Nanobody variants against F(420)H(2) dehydrogenase subunit O

The surface this nanobody covers combines strands, N-terminal loops and a helical stretch near the C-terminus of its target, F(420)H(2) dehydrogenase subunit O from Methanosarcina mazei.

Target sequence: MTDCDLCGKGIPTVIPVRTYPPLLRFAYPEGVWKGLCETCLDSAQKTYLEVNRNHTSCRRGKCSLCGSKTGVFSVELQIPDFSKGIVRKDVDVCYRCLKLVDEAYIRYKREQIEQDHEQGRIHGHEHVHPH

Starting nanobody: EVQLVESGGGVVQPGGSLRLSCAASGFTVSTSNMYWYRQAAGIERELIASILAEDFIHYVKSVKGRFTISRDNSENTMYLQMNSLRAEDTGLYYCAKAKRNSSFIMLSPGKLYLYWGQGTLVTVSS

Folding the sequences together gives this model.
Amino acid sequence: MTDCDLCGKGIPTVIPVRTYPPLLRFAYPEGVWKGLCETCLDSAQKTYLEVNRNHTSCRRGKCSLCGSKTGVFSVELQIPDFSKGIVRKDVDVCYRCLKLVDEAYIRYKREQIEQDHEQGRIHGHEHVHPH
Amino acid sequence: EVQLVESGGGVVQPGGSLRLSCAASGFTVSTSNMYWYRQAAGIERELIASILAEDFIHYVKSVKGRFTISRDNSENTMYLQMNSLRAEDTGLYYCAKAKRNSSFIMLSPGKLYLYWGQGTLVTVSS
């Protein structure tokens, strides 16, 4: 069982997001990986777009991804709950990490499109001869 | 032509350590998404550690902090260092290679396009 680094729930798909914790910069100069579930990736990416579109002001806080004490934005997570359906939880994420989430989101969605295209070709050849 | 050969399994007491090796041929370890799975008796094979071509490393909760995945490009070999072993770590350990790389990890088996090794047995007992 693997847990998402934002919502803490067990997840079937882990999407890597690189972060740059300031206290770890000498030990990990290339950054530190975090793993997010699809729904948290979507929520943080949506927040990134909204922050940019609305020029949302940050507030001082601690980033839930990199741990930096800096300007943060509230990301509303949509967490599945067996008894309640969806539980909403707010987490704080800094702008740099929101931007890194957006980059990971774009790469993940592009790869899903590419995988679907390749699986269609492989599926056509593996399940039914092309004739 | 893709071959994966696990070694390094054995019998160890609780709290002990083992290092598993996965010798690869027919492909380059450093450019492939690779995984360690384990299977206890009567249970489905479970993913425990992953190393992606882009060096993303991920562990499931039950082994995080105790196990370390790594690879050696000059030996074309992947490793699993297992420390603080527990009785529940007993099982058959497999290395696996993705047929096609991705930048994410699917934990649910869905359509799994993996090459498998034969497995190496780890027994943790008093």
């Amino acid at each position: 069982m693997t847990d998402c680094d934002l919502c803490g729930k067990g997840i079937p798909t882990v999407i890597p997001v690189r972060t740059y914790p300031p206290l770890l910069r000498f030990a990990y100069p290339e950054g530190v990986w975090k793993g997010l579930c699809e729904t948290c990736l979507d929520s943080a990416q949506k927040t990134y777009l909204e922050v940019n579109r609305n020029h949302t002001s940050c507030r001082r806080g601690k980033c839930s991804l990199c741990g930096s004490k800096t300007g943060v934005f509230s990301v509303e997570l949509q967490i599945p709950d067996f008894s309640k359906g969806i539980v909403r939880k707010d987490v704080d994420v800094c702008y740099r990490c929101l931007k890194l989430v957006d980059e990971a989101y774009i790469r993940y969605k592009r790869e899903q499109i590419e995988q679907d295209h390749e699986q269609g070709r492989i599926h056509g050849h593996e399940h039914v001869h092309p004739h | 032509e893709v071959q994966l050969v696990e070694s390094g399994g054995g019998v160890v007491q609780p709290g002990g350590s083992l290092r598993l090796s996965c010798a690869a041929s027919g492909f380059t370890v450093s450019t492939s998404n690779m995984y360690w799975y384990r299977q206890a008796a009567g249970i489905e094979r479970e993913l425990i550690a992953s190393i992606l071509a882009e060096d993303f490393i991920h562990y499931v909760k039950s082994v995080k902090g105790r196990f370390t995945i790594s690879r050696d490009n000059s030996e074309n070999t992947m490793y699993l260092q297992m420390n603080s072993l527990r009785a529940e770590d007993t099982g058959l350990y497999y290395c696996a290679k993705a047929k096609r790389n991705s930048s994410f990890i699917m934990l649910s088996p869905g359509k799994l396009y993996l090459y498998w090794g034969q497995g190496t047995l780890v027994t943790v007992s008093s």

Every structure and outcome here comes from computation, and none from measurement. Numbering is sequential along each chain rather than by an antibody scheme. Each variant alters the current lead, the best nanobody so far, initially a design with no reliable placement on the target.

What does S103→P in CDR3 do? It is predicted to be neutral. Proline removes a hydroxyl and restricts the backbone, but neither version docks convincingly, so contacts cannot be compared. The starting design remains the current lead.

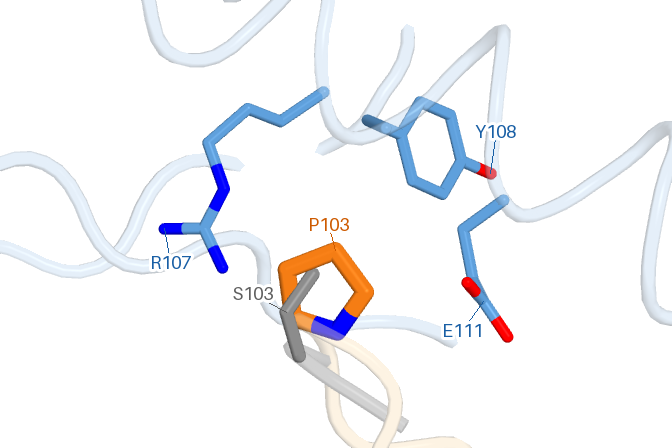
S103→P is shown near target R107, Y108 and E111, with the old side chain gray, the new one orange and target residues blue. Here and below, any dashes link polar atoms that lie close in one sampled model; the text follows the consensus of the predictions, so the two can differ.

How does E54→Q in CDR2 fare together with R100→W and I105→R in CDR3? The combination is expected to hurt and is dropped. All three replacements alter charge, but the placement stays uncertain and none can be blamed individually.

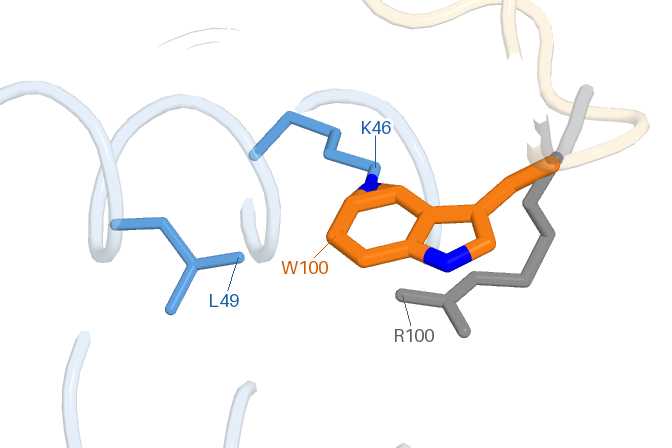
R100→W is shown near target K46 and L49, with the old binder laid onto the new pose.

What follows from F104→W in CDR3? Predicted affinity is about the same, so F104 stays. The side chain grows while remaining aromatic, though without a trustworthy complex its fit cannot be judged.

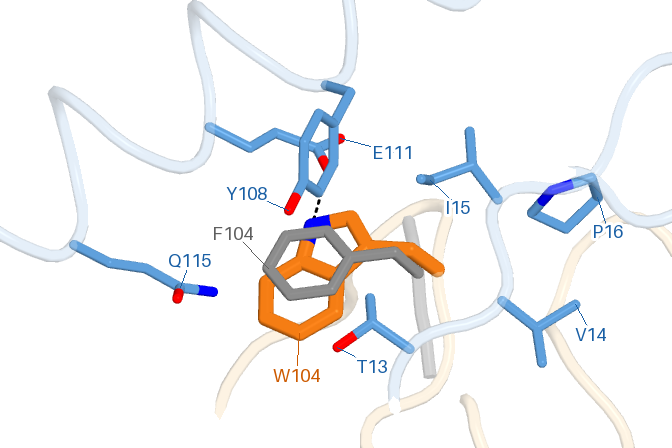
F104→W is shown with target T13, I15 and Y108.

What about S103→L in CDR3? This variant is inferior by the score, and serine is retained. Leucine adds bulk and gives up side-chain hydrogen bonding, but no dependable contacts reveal whether either matters.

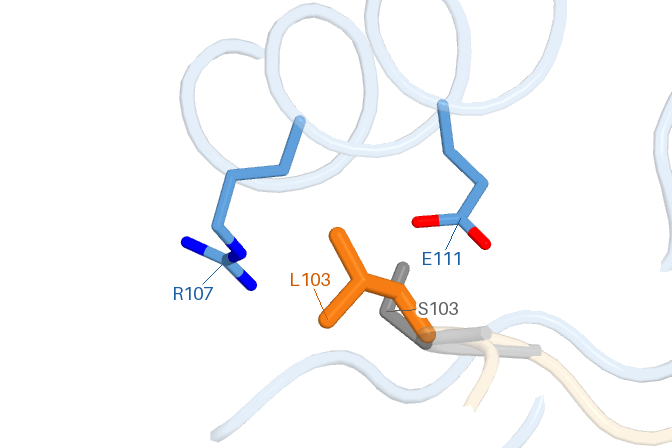
S103→L is shown beside target R107 and E111.

What is the effect of L107→Y in CDR3? It is predicted to improve binding, and the variant becomes the current lead. Where the leucine version has no reliable placement, binder Y107 rests against target T2, P12 and V14, and its backbone hydrogen-bonds to that of P12. The broad ring may settle this part of CDR3 where a target loop meets a strand.

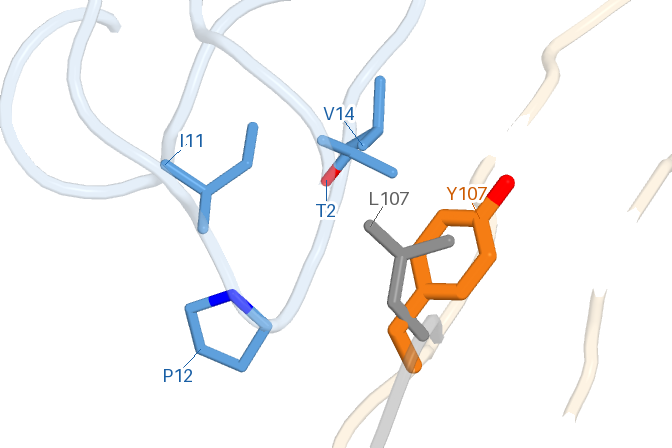
L107→Y is shown with target T2, I11, P12 and V14.

What happens when D55→G in CDR2 accompanies S102→L and I105→V in CDR3? The set is predicted to be beneficial, and all three are carried forward. Binder position 55 only grazes target W33 before and after, and position 105 keeps its backbone hydrogen bond to target V14. Where S102 brushes target E111 and Q115, L102 packs against E111.

Elsewhere, binder S103 gains a hydrogen bond to target R107, and binder H58 loses contact with target V14. Binder Y107 shifts its packing from target T2 to M1 and hydrogen-bonds to the T2 backbone. Leucine may suit the nonpolar stem of the glutamate, but no replacement can take the credit alone.

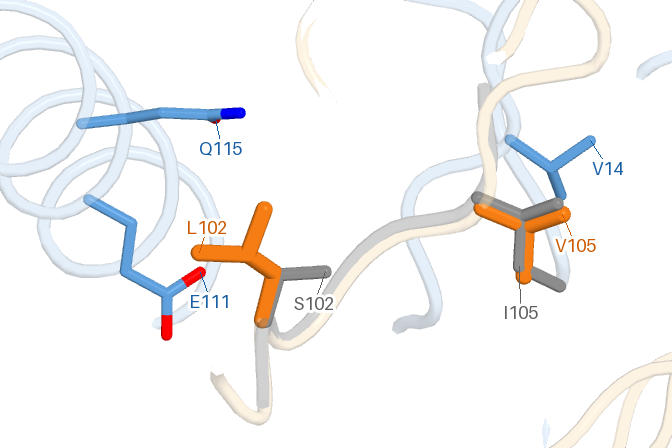
I105→V and S102→L are shown with target V14, E111 and Q115.

How does F104→L in CDR3 compare? Predicted affinity is far lower, and the current lead stands. Binder F104 lies against target T13, I15 and Y108, bridging strand and helix, whereas the leucine variant has no dependable placement. A smaller, nonaromatic side chain probably spans that space poorly.

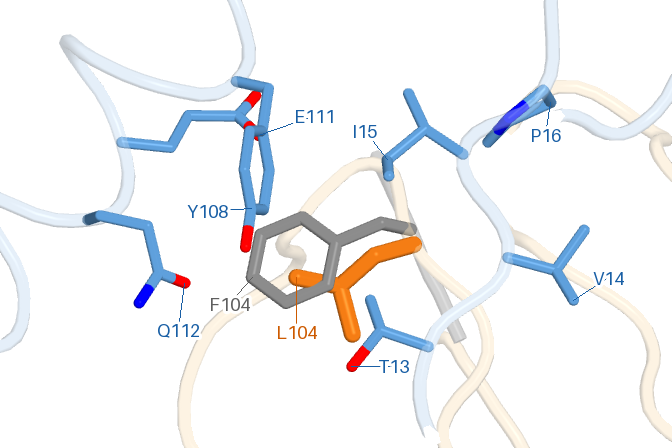
F104→L is shown among target T13, I15 and Y108.

What comes of H58→V in CDR2? It is expected to help greatly, and it joins the current lead. Both residues contact target T2. Binder F56 gains packing against target G35, while binder Y107 loses its hydrogen bond to target T2 and its contact with I11. Compact, strand-favoring valine may let CDR2 sit better, though these contacts do not explain so large a gain.

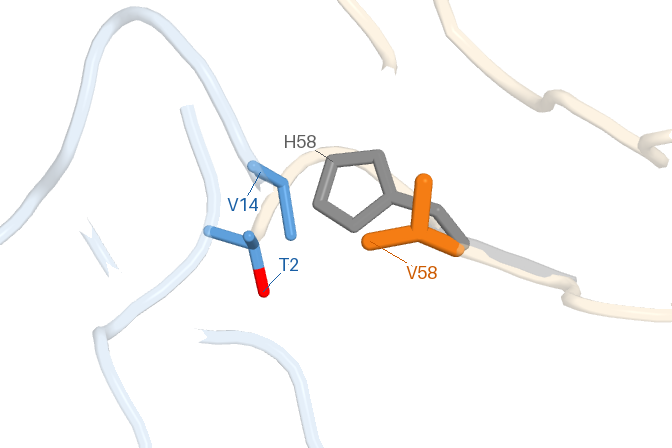
H58→V is shown near target T2 and V14.

How does the interface respond to F104→K in CDR3? The replacement is predicted to be strongly deleterious and is discarded. In the current lead, F104 contacts target I15 and Y108. Lysine keeps Y108, reaches target T13 and hydrogen-bonds to target Q112, but loses I15. Binder Y107 regains its bond to target T2, while binder K111 loses its bond to target Q115. New polar contacts apparently cannot make up for putting a charge where an aromatic ring meets hydrophobic neighbors.

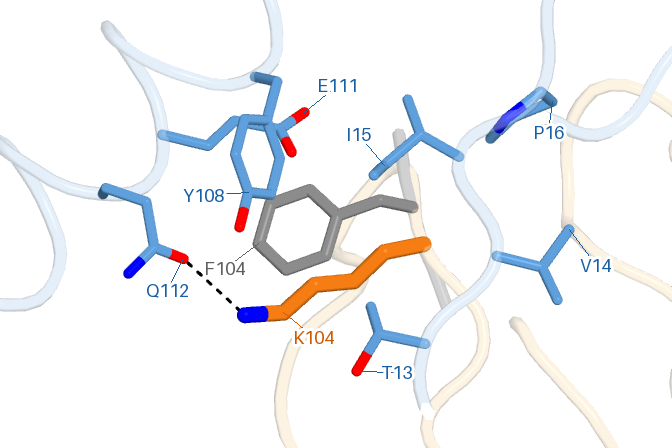
F104→K is shown with target T13, I15, Y108 and Q112.

Where does F56→W in CDR2 rank? It is far inferior by the score, so F56 remains. Either ring touches target V14, P16, W33 and G35, but other contacts shift. Binder E54 and L102 lose their packing against target W33 and E111 respectively, and binder K61 loses its backbone bond to target M1. Binder R45 now reaches target H131, and binder Y113 hydrogen-bonds to target Q119 and meets H123. The larger ring may push the nanobody into a less favorable position.

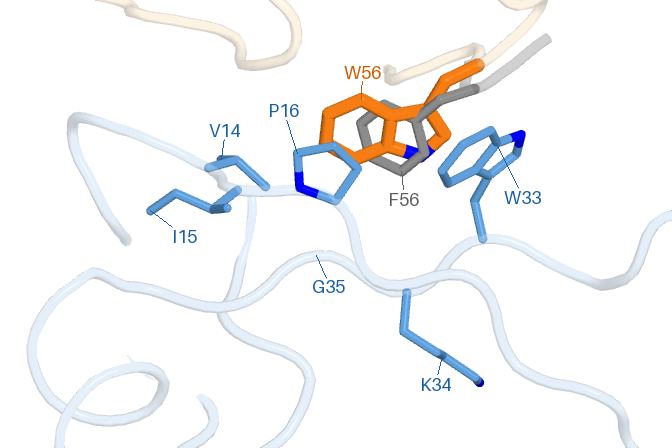
F56→W is shown against target V14, P16, W33 and G35.

What does E54→W in CDR2 bring? It is predicted to impair binding severely and is not kept. Binder E54 lies against target W33 and forms a salt bridge with target R107. Tryptophan touches target W33 and P16 but cannot pair with the charge. Binder V58 and R100 gain packing, while binder F56, L102 and Y107 each lose some. The missing salt bridge and added bulk are both plausible causes.

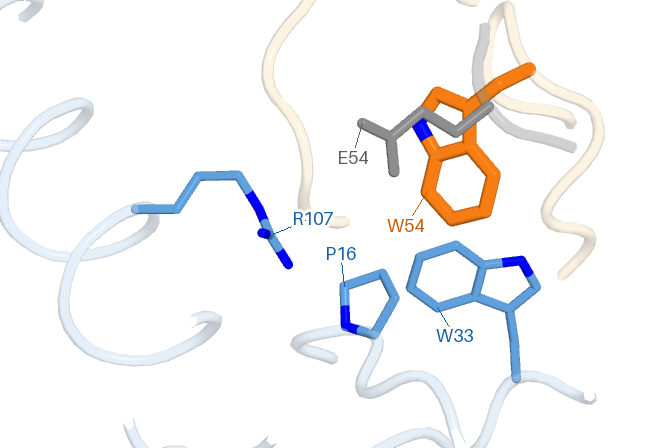
E54→W is shown with target P16, W33 and R107.

And K111→R in CDR3? Predicted binding is essentially unchanged, so lysine stays. A hydrogen bond from the K111 backbone to target Q115 gives way to arginine packing against target Q119 and H123. The positive charge is preserved, and the exchanged contacts may roughly balance.

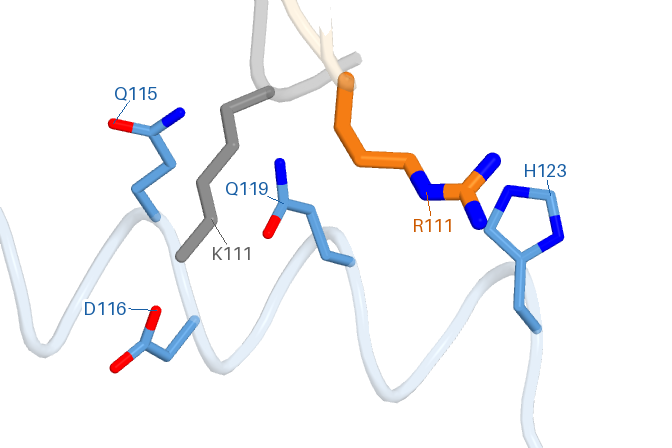
K111→R is shown near target Q115, Q119 and H123.

What results from L52→I in CDR2 with K111→N and Y113→W in CDR3? Together they are expected to hurt greatly, and none is retained. Binder position 52 skims target P16 either way. N111 lacks lysine's backbone bond to target Q115 and finds no lasting partner, while W113 only brushes target Q119, where Y113 packs. Binder L102 loses its packing against target E111, and binder Y107 trades target V14 for I11 and a bond to T2. A looser fit along the helix may be responsible, but the individual effects cannot be separated.

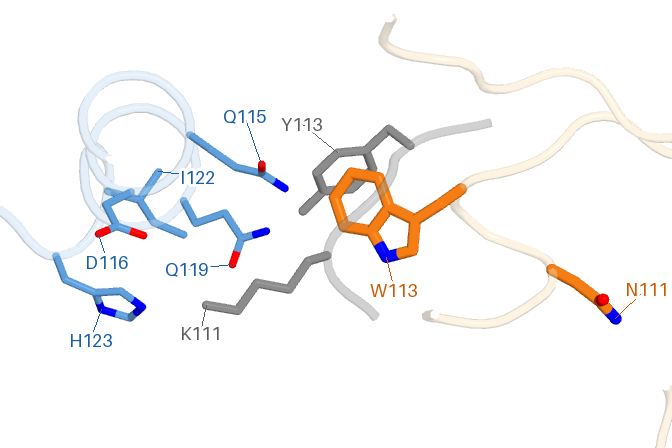
Y113→W and K111→N are shown with target Q115, Q119 and H123.

How does L102→E in CDR3 fare? Predicted affinity is lower, and leucine stays. Leucine rests on target E111, whereas glutamate contacts and hydrogen-bonds to target Q115. Binder K99 gains salt bridges to target E118 and E126, and binder R100 bonds to the target E114 backbone. However, binder F56 loses target G35, and binder K111 loses its bond to Q115. Repulsion from target E111 may displace the loop, at a cost the new polar contacts do not cover.

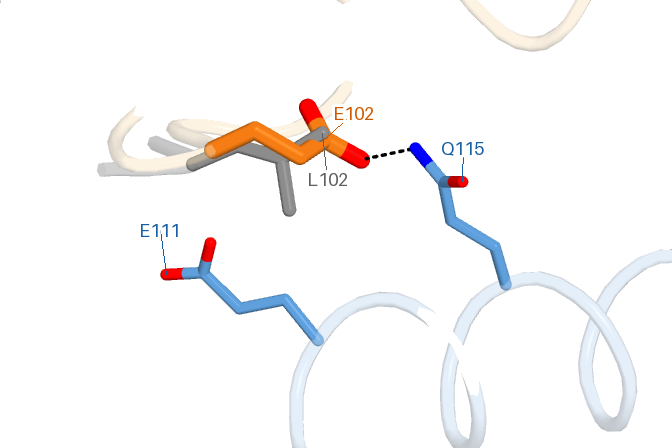
L102→E is shown beside target E111 and Q115.

The best design overall carries D55→G, H58→V, S102→L, I105→V and L107→Y. Its interface is confidently modelled, and its predicted affinity is far higher than that of the start.

Final nanobody: EVQLVESGGGVVQPGGSLRLSCAASGFTVSTSNMYWYRQAAGIERELIASILAEGFIVYVKSVKGRFTISRDNSENTMYLQMNSLRAEDTGLYYCAKAKRNLSFVMYSPGKLYLYWGQGTLVTVSS

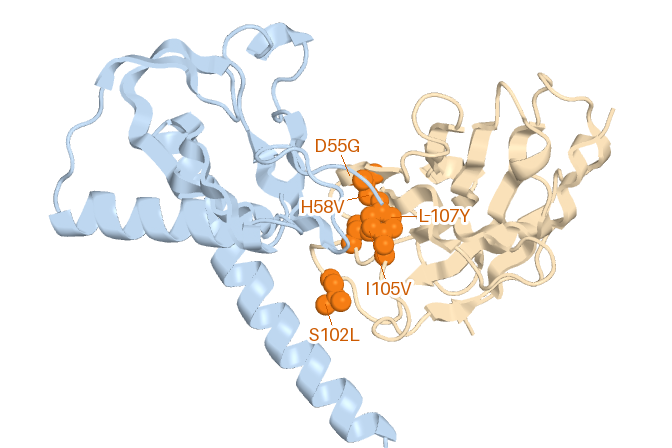
The whole final complex is shown with the target pale blue, the binder pale orange and side chains that differ from the start as orange spheres.

Over the target's strands and loops, the predictions favor three aromatic binder residues: F56 against target V14, P16, W33 and G35, F104 bridging target I15 to helical Y108, and Y107 over target M1, P12 and V14. They also prefer valine to histidine at binder position 58. Backbone hydrogen bonds join binder K61, V105 and Y107 to target M1, V14 and P12 respectively.

Around these, the favored design matches charges, pairing binder E54 with target R107, binder K61 with target D3, and binder R100 with target E118. Along the helix it offers nonpolar L102 to target E111, small polar S103 to target R107 and E111, and Y113 to target Q119, with lysine or arginine tolerated at binder position 111. The predictions argue against tryptophan at binder position 54 or 56, leucine at 103, leucine or lysine at 104, and glutamate at 102.